# A nanobody against a bacterial DUF4406 protein

The nanobody covers a patch of a bacterial DUF4406 domain-containing protein where a strand near the C-terminus runs beside the end of a helix and neighboring loops. The patch mixes hydrophobic side chains, charged groups and exposed backbone.

Target: MSNQRKRETLQVATGEVRGLKVYISGPVTGRPRRNEPAFRRAAERIRAAGHEPLVPLDVVPEGVEGWHEAMRHCLTYLPTCDAVAMLDGWEGSRGARVELIVARACGLAEMRVGGKGSAL

Starting nanobody: QVQLVESGGGLVQAGGSLRLACIASGRPFILEVRAWFRQAPGKEREFVAAIDWTGSKTYYGESVKGRFTISRDNAKNTVYLQMNRLKPEDTAVYFCAATPTLDVRPDDQDEYDFWGQGTQVTVSS

This is the structural model for those sequences.
């Protein structure tokens, strides 16, 4: 067992808290390039809050075009995160719904980037 | 579902101190902002203090600035309110609140999803 993880936890006692890795989940299919701005904006807000965002669009290799293959790549990264952040519209996205189920099964914490009526 | 439970309230003489605690439990949400509000009889709920997830950004209502200190211990899922130099005007039910939402206005009670049932603080003359 690595003492590095214990030392990171000890920093909480001094009032300093290390950021979390946050997987951003939201609609992509039917919104390829158009929804990338929503992912990027969420990533900036998550980073500004002191967390480390993971944008799924960045972890799918170039040349991967099918939904199933893209999902296979994304699901290899999702369990390595500490939390999931759901973007607006996630309820209508097959991929985002799957990701939330997996995140909950893996015990990831949940975060909201924006609530109902978020304008970003 | 997240449950918030306050403790540490009670009766204290003016000039005294109290420390409130609020423990969060339930589903694993990142509680980005934790806050205290208070409500005296016949008055609107008033913002007291808030703290972000890292503990580095703190916010205070004008009436408590300099006297109250908010802090959090994420390992214990607990937020604290140290109340010093208490005045009769601080008499109220104190509620803790939390939100998993980024970029909220910390003094806006409508931004908070989770609320405790409150703890009474009474400051006698």
């Amino acid at each position: 067992m690595s003492n590095q993880r214990k030392r990171e936890t000890l920093q909480v006692a001094t009032g300093e808290v290390r950021g979390l890795k946050v997987y951003i989940s939201g609609p992509v299919t039917g919104r390829p390039r158009r929804n990338e701005p929503a992912f990027r904006r969420a990533a900036e807000r998550i980073r500004a809050a002191g967390h480390e965002p993971l944008v799924p669009l960045d972890v799918v290799p170039e040349g991967v075009e099918g939904w199933h293959e893209a999902m296979r790549h994304c699901l290899t990264y999702l369990p390595t995160c500490d939390a999931v952040a759901m973007l607006d519209g996630w309820e209508g996205s097959r991929g985002a719904r799957v990701e939330l189920i997996v995140a909950r099964a893996c015990g990831l914490a949940e975060m909201r980037v924006g609530g109902k009526g978020s304008a970003l | 579902q997240v449950q918030l439970v306050e403790s540490g309230g009670g009766l204290v003489q003016a000039g005294g101190s109290l420390r409130l605690a609020c423990i969060a439990s339930g589903r694993p949400f990142i509680l980005e902002v934790r806050a205290w509000f208070r409500q005296a009889p016949g008055k609107e709920r008033e913002f007291v203090a808030a703290i972000d997830w890292t503990g580095s950004k703190t916010y205070y209502g004008e009436s408590v600035k300099g006297r109250f200190t908010i802090s959090r211990d994420n390992a214990k899922n607990t937020v604290y309110l140290q109340m010093n130099r208490l005045k009769p005007e601080d008499t109220a039910v104190y509620f803790c609140a939390a939100t998993p939402t980024l970029d909220v206005r910390p003094d806006d009670q409508d931004e908070y999803d989770f609320w405790g049932q409150g703890t009474q603080v009474t400051v006698s003359s």

All structures and binding outcomes here are computed predictions, not measurements. Residues are numbered sequentially along each chain, not by an antibody scheme. Each mutant changes the nanobody, is built on the best design so far, and replaces it only if it fares better.

## The loops along the target strand

The first mutant combines P28→V, T101→W and L102→R. P28 touches target A109 and E110, T101 touches target G114, and L102 nestles among target R45, I46, M111 and V113. With these substitutions, predicted binding appears greatly diminished. No reliable pose emerges. Arginine in a largely hydrophobic site beside target R45 is one plausible cause.

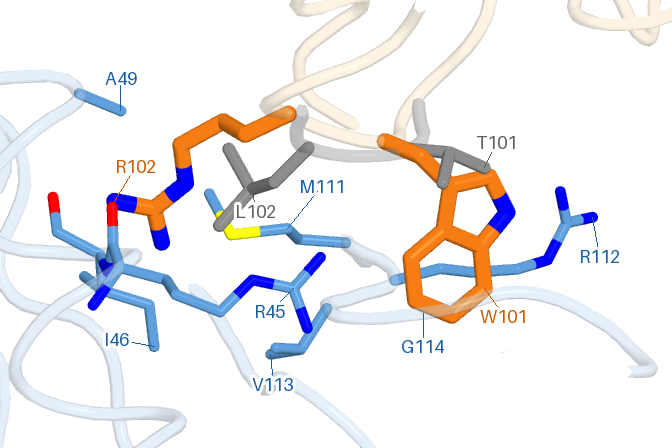
L102→R and T101→W near target R45, I46 and V113, overlaid on the earlier pose, with old side chains gray, new ones orange and target residues blue. In every panel, a dashed line is a polar contact in that particular model; the discussion ignores those that don't recur across predictions.

Next come I30→L, E32→R and W53→F. I30 rests against target L20, A83, A109 and M111, E32 hydrogen-bonds to target H51, and W53 covers target V17, R18, G19 and H51. The predicted effect is strongly unfavorable. The complex cannot be modelled with confidence, and the blame cannot be divided.

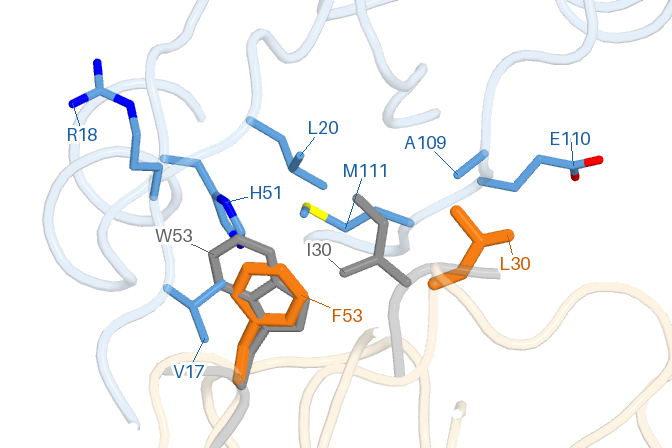
I30→L and W53→F near target L20, H51 and M111, overlaid on the earlier pose.

E32→V and W53→V alter the same neighbors of target H51, while P100→R replaces a proline lying against target R112. This mutant is predicted to bind worse. Its placement is uncertain, but valine cannot make the side-chain hydrogen bond, and arginine may repel target R112.

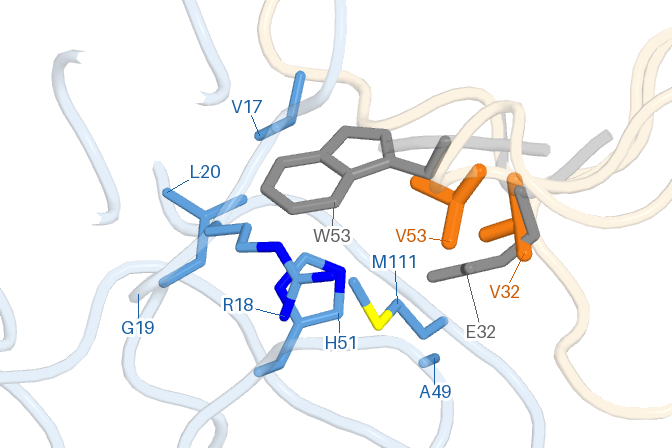
W53→V and E32→V with target V17, R18 and H51.

E32→N and P100→Y revisit the contacts with target H51 and R112, alongside S56→N at a position with no steady partner. Against the best design so far, modelled binding is superior, and all three are kept. N32 retains the hydrogen bond, and Y100 keeps its backbone bond to target R112 while reaching target M111. N56 stays free, and W53 leaves target V17 through G19. The added aromatic packing may help, though it is not tested alone.

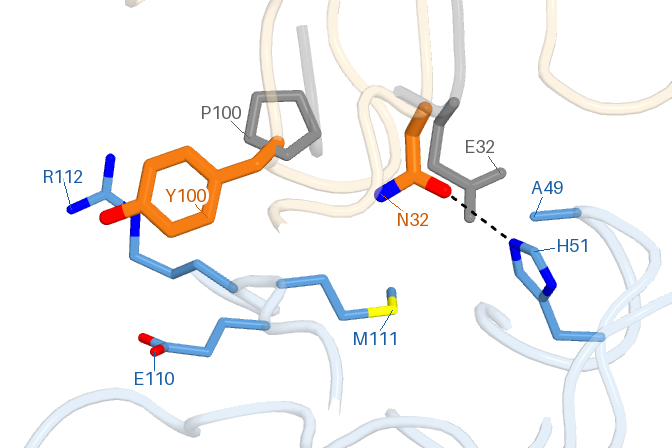
P100→Y and E32→N with target H51, M111 and R112.

## The flanks at target H51 and E110

R27→H changes an arginine that pairs with target E110 near the like-charged target R104. With it come N32→W and W53→Y, where both old residues touch target H51 and W53 now also meets target L20. Predicted binding decreases sharply. No dependable pose results, perhaps because the salt bridge goes or tryptophan crowds position 32.

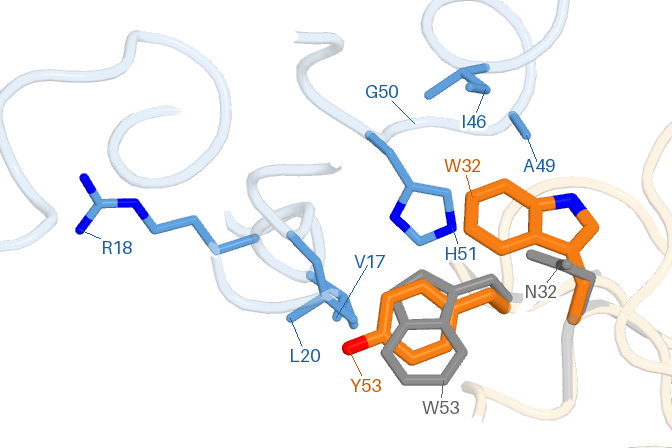
W53→Y and N32→W near target L20 and H51, overlaid on the earlier pose.

R27→F and F29→V replace two partners of target E110, while D113→N changes a nanobody residue now without steady contact. Together they are predicted to reduce affinity greatly. The model finds no convincing arrangement, possibly because both charge pairing and aromatic packing at target E110 are disturbed.

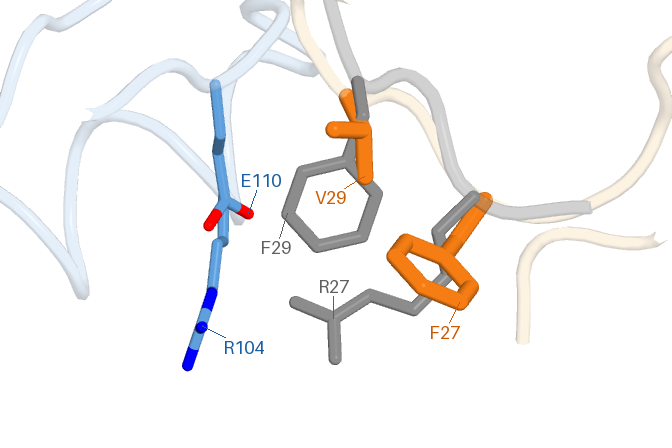
R27→F and F29→V near target R104 and E110, overlaid on the earlier pose.

R27→D reverses the charge facing target E110. T54→W enlarges a residue grazing target V17, A49 and G50, and L102→Y enlarges the leucine against the target helix. Predicted binding appears much diminished. Without a trustworthy pose, charge repulsion and crowding both remain candidates.

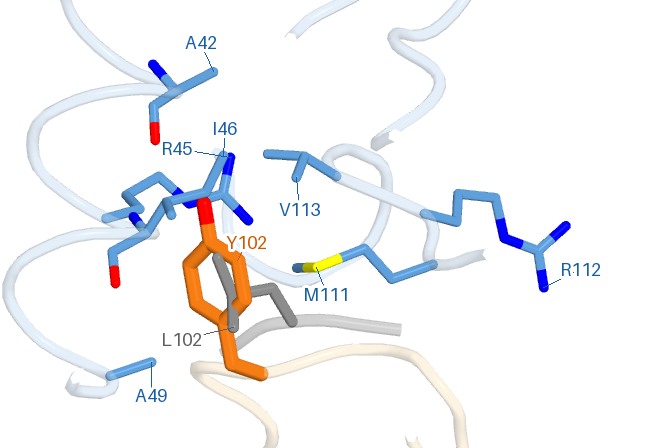
L102→Y near target R45, I46 and V113, overlaid on the earlier pose.

F29→Y, N32→P and W53→Y change the residues meeting target E110, H51, and L20 with H51, respectively. The computed effect is unfavorable. Y29 additionally reaches target L120 and Y53 keeps the tryptophan's partners, but P32 loses the hydrogen bond. P28 also leaves target A109, and Y100 leaves target M111. These losses may outweigh the new contacts.

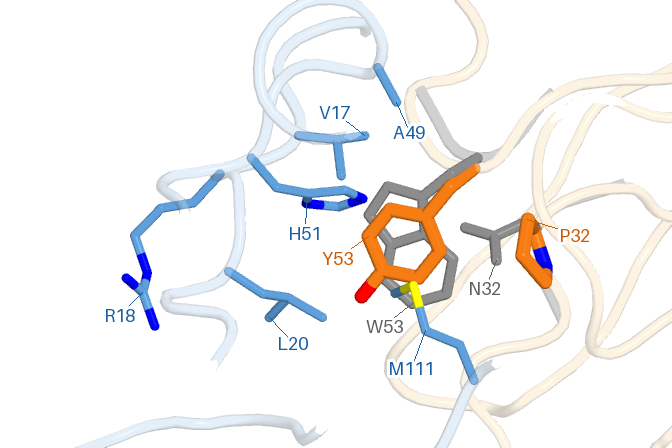
W53→Y and N32→P with target L20, A49 and H51.

## The hydrophobic sites at positions 30 and 102

I30→V trims a methyl group from the side chain against target L20, A83, A109 and M111. This mutant is predicted to bind better, and V30 is carried forward. Valine gives up target A83, adds packing on target E110 and keeps the backbone bond there. The substitution alone earns the gain, perhaps because a shorter branched side chain seats more easily.

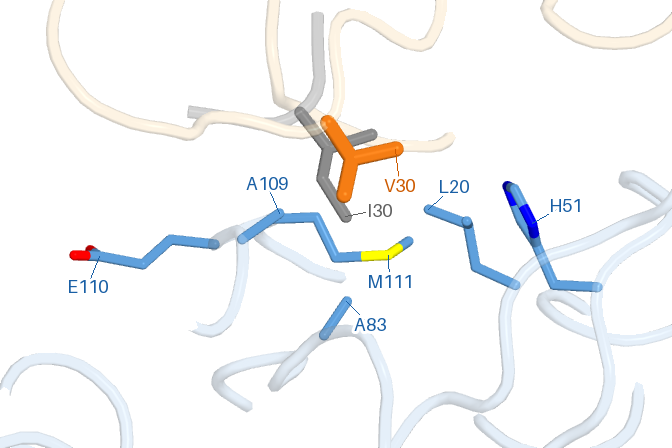
I30→V with target L20, A83, A109 and M111.

L102→I reshapes the residue now touching target R45, I46, A49 and V113. Modelled binding is about level with the best design so far, so leucine stays. Isoleucine keeps those partners and the backbone bond to target R112, suggesting that either branching pattern fits.

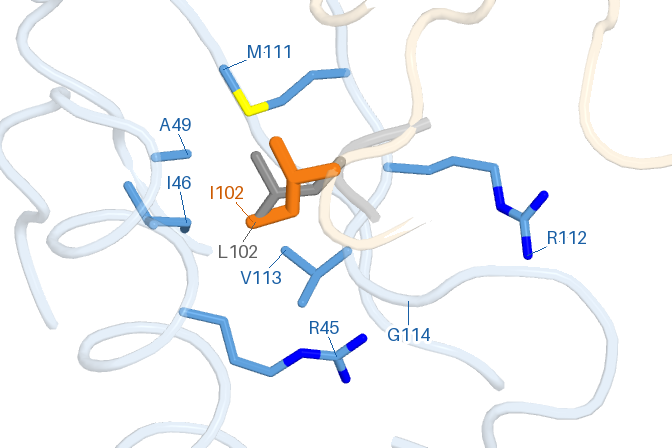
L102→I with target R45, I46, A49 and V113.

V30→R puts a long, charged side chain where valine meets target L20, A109, E110 and M111. Predicted binding drops steeply. No credible pose remains, and this lone substitution suggests that the compact hydrophobic site cannot accommodate arginine.

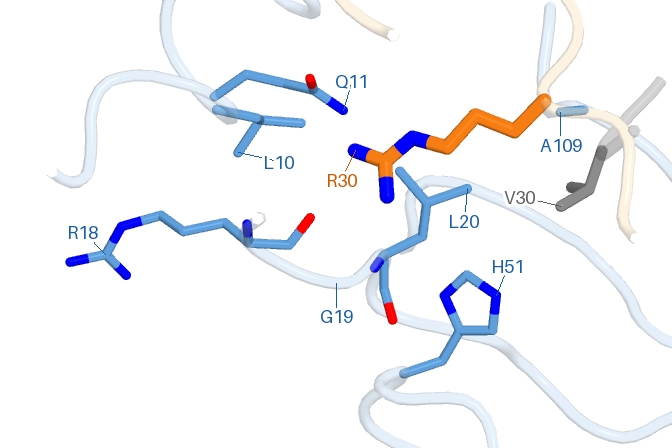
V30→R near target L20, H51 and A109, overlaid on the earlier pose.

## CDR1 and its neighbors

R27→I and N32→A remove the polar side chains bonded to target E110 and H51, while V30→I restores the original residue beside target L20. The combination is predicted to weaken affinity greatly. Its pose is unresolved. Isoleucine supported a pose earlier, so the polar losses are likelier causes.

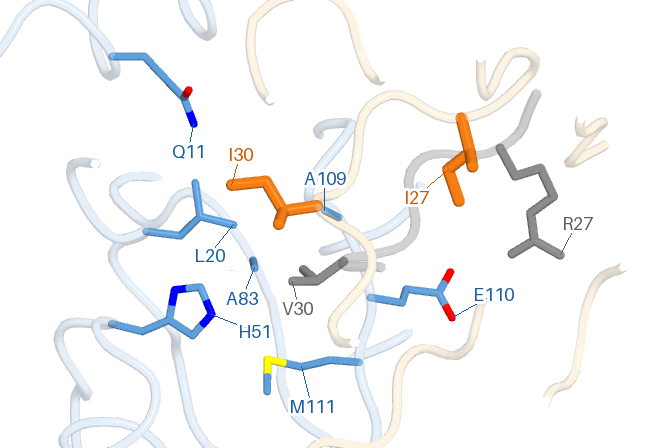
V30→I and R27→I near target L20, A109 and E110, overlaid on the earlier pose.

R27→H, P28→N and W53→N change the contacts with target E110, A109, and L20 with H51, respectively. Predicted binding appears diminished. The pose shifts, H27 finds no steady partner, and N28 keeps only the backbone bond to target E110. N53 hydrogen-bonds to target H51 while N32 lets go, and V30 loses some packing. A loosened CDR1 may explain the decline.

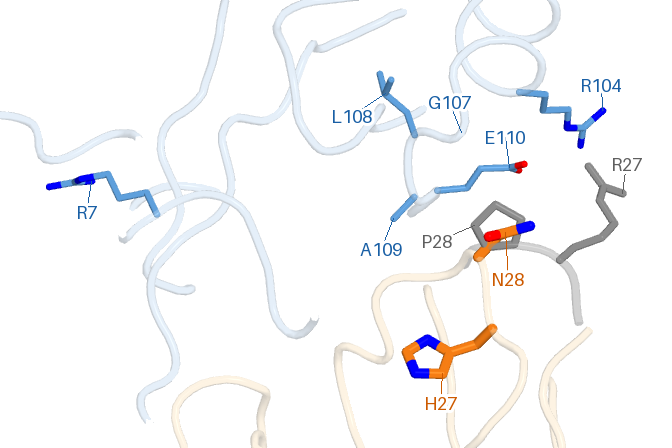
P28→N and R27→H with target R104, A109 and E110.

R27→L and N32→Y again replace partners of target E110 and H51, while T101→K changes a residue brushing target R112. The prediction is strongly unfavorable. No pose is well supported. Lost polar contacts or lysine beside the target's arginine could each contribute.

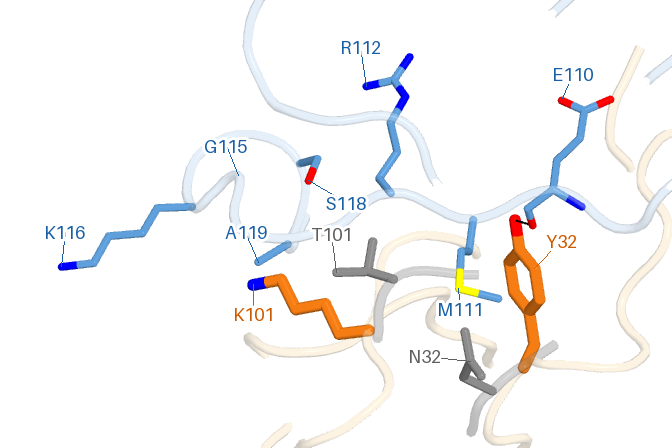
T101→K and N32→Y with target E110, R112 and K116.

P28→T and W53→Y alter the packing on target A109 and on target L20 and H51, while V104→I changes an unengaged nanobody residue. This mutant is predicted to bind about the same and is not kept. T28 loses target A109, Y53 adds target G19, and I104 grazes target G115. R27 loses its salt bridge but also its closeness to target R104, so gains and losses may cancel.

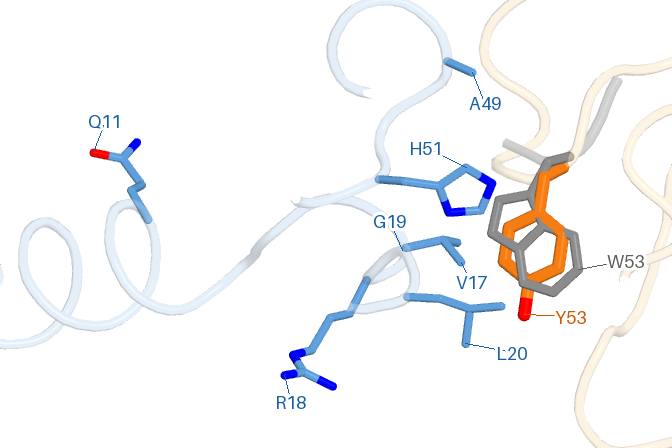
W53→Y with target G19, L20 and H51.

## CDR3 and the target's tail

P28→N replaces the proline on target A109 and E110, D103→G removes a salt bridge to target R45, and D108→G changes a residue without steady contact. Against the best design so far, computed binding is superior, and all three are kept. N28 preserves the proline's contacts and hydrogen-bonds to the backbone of target G107. G103 forms a backbone bond with target L120, which Y59 also touches, while G108 stays free. Glycine's flexibility may help CDR3 meet the tail, but no substitution is isolated.

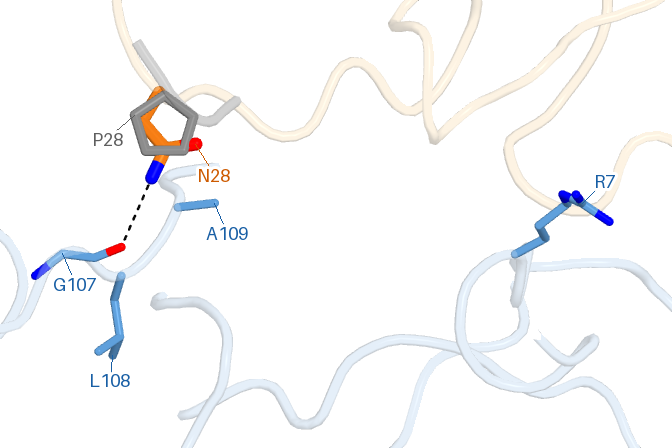
P28→N with target G107, L108 and A109.

W53→Y, T101→V and P106→V change residues resting on target L20 and H51, R112, and L120, respectively. Predicted binding increases, and the substitutions are retained. Y53 and V101 keep their partners, while V106 disengages. As the pose shifts, target L120 leaves Y59, G103 and V104, packs against F29, and hydrogen-bonds through its backbone to R27 and Y100. This rearrangement may explain the gain. Y53 has also appeared in level and poorer mutants, so it cannot take the credit itself.

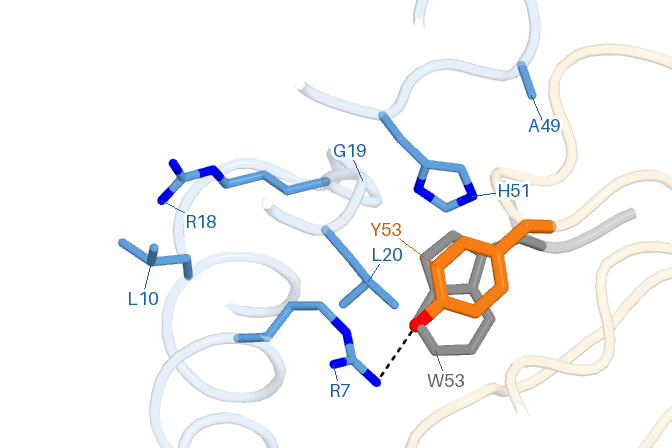
W53→Y with target G19, L20 and H51.

## What this target wants

This last mutant is the best overall, with a confidently modelled interface and far better predicted binding than the start.

Final nanobody: QVQLVESGGGLVQAGGSLRLACIASGRNFVLNVRAWFRQAPGKEREFVAAIDYTGNKTYYGESVKGRFTISRDNAKNTVYLQMNRLKPEDTAVYFCAATYVLGVRVDGQDEYDFWGQGTQVTVSS

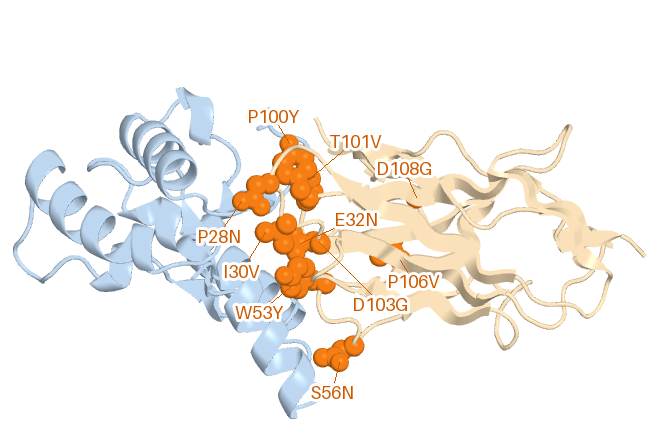
The final complex, with the target pale blue, the nanobody pale orange and changed side chains as orange spheres.

The predictions favor backbone hydrogen bonds along the target strand, from nanobody positions 28 and 30 to target E110 and from 100 and 102 to target R112. Position 30 suits a small branched hydrophobe, with valine preferred to isoleucine, and 102 accepts leucine or isoleucine against the target helix.

Around this core, the favored design has asparagines at 28 and 32 for hydrogen bonds, and aromatics at 29, 53 and 100 for packing, although these choices are never tested singly. Arginine at 27 is worth keeping, since every mutant replacing it fares worse, though all carry other changes and one mutant loses the salt bridge without net cost.

The clearest thing to avoid is arginine at 30. With less certainty, the predictions also disfavor bulky or charged residues at 102, large or nonpolar residues at 32, and new positive charges facing target R112.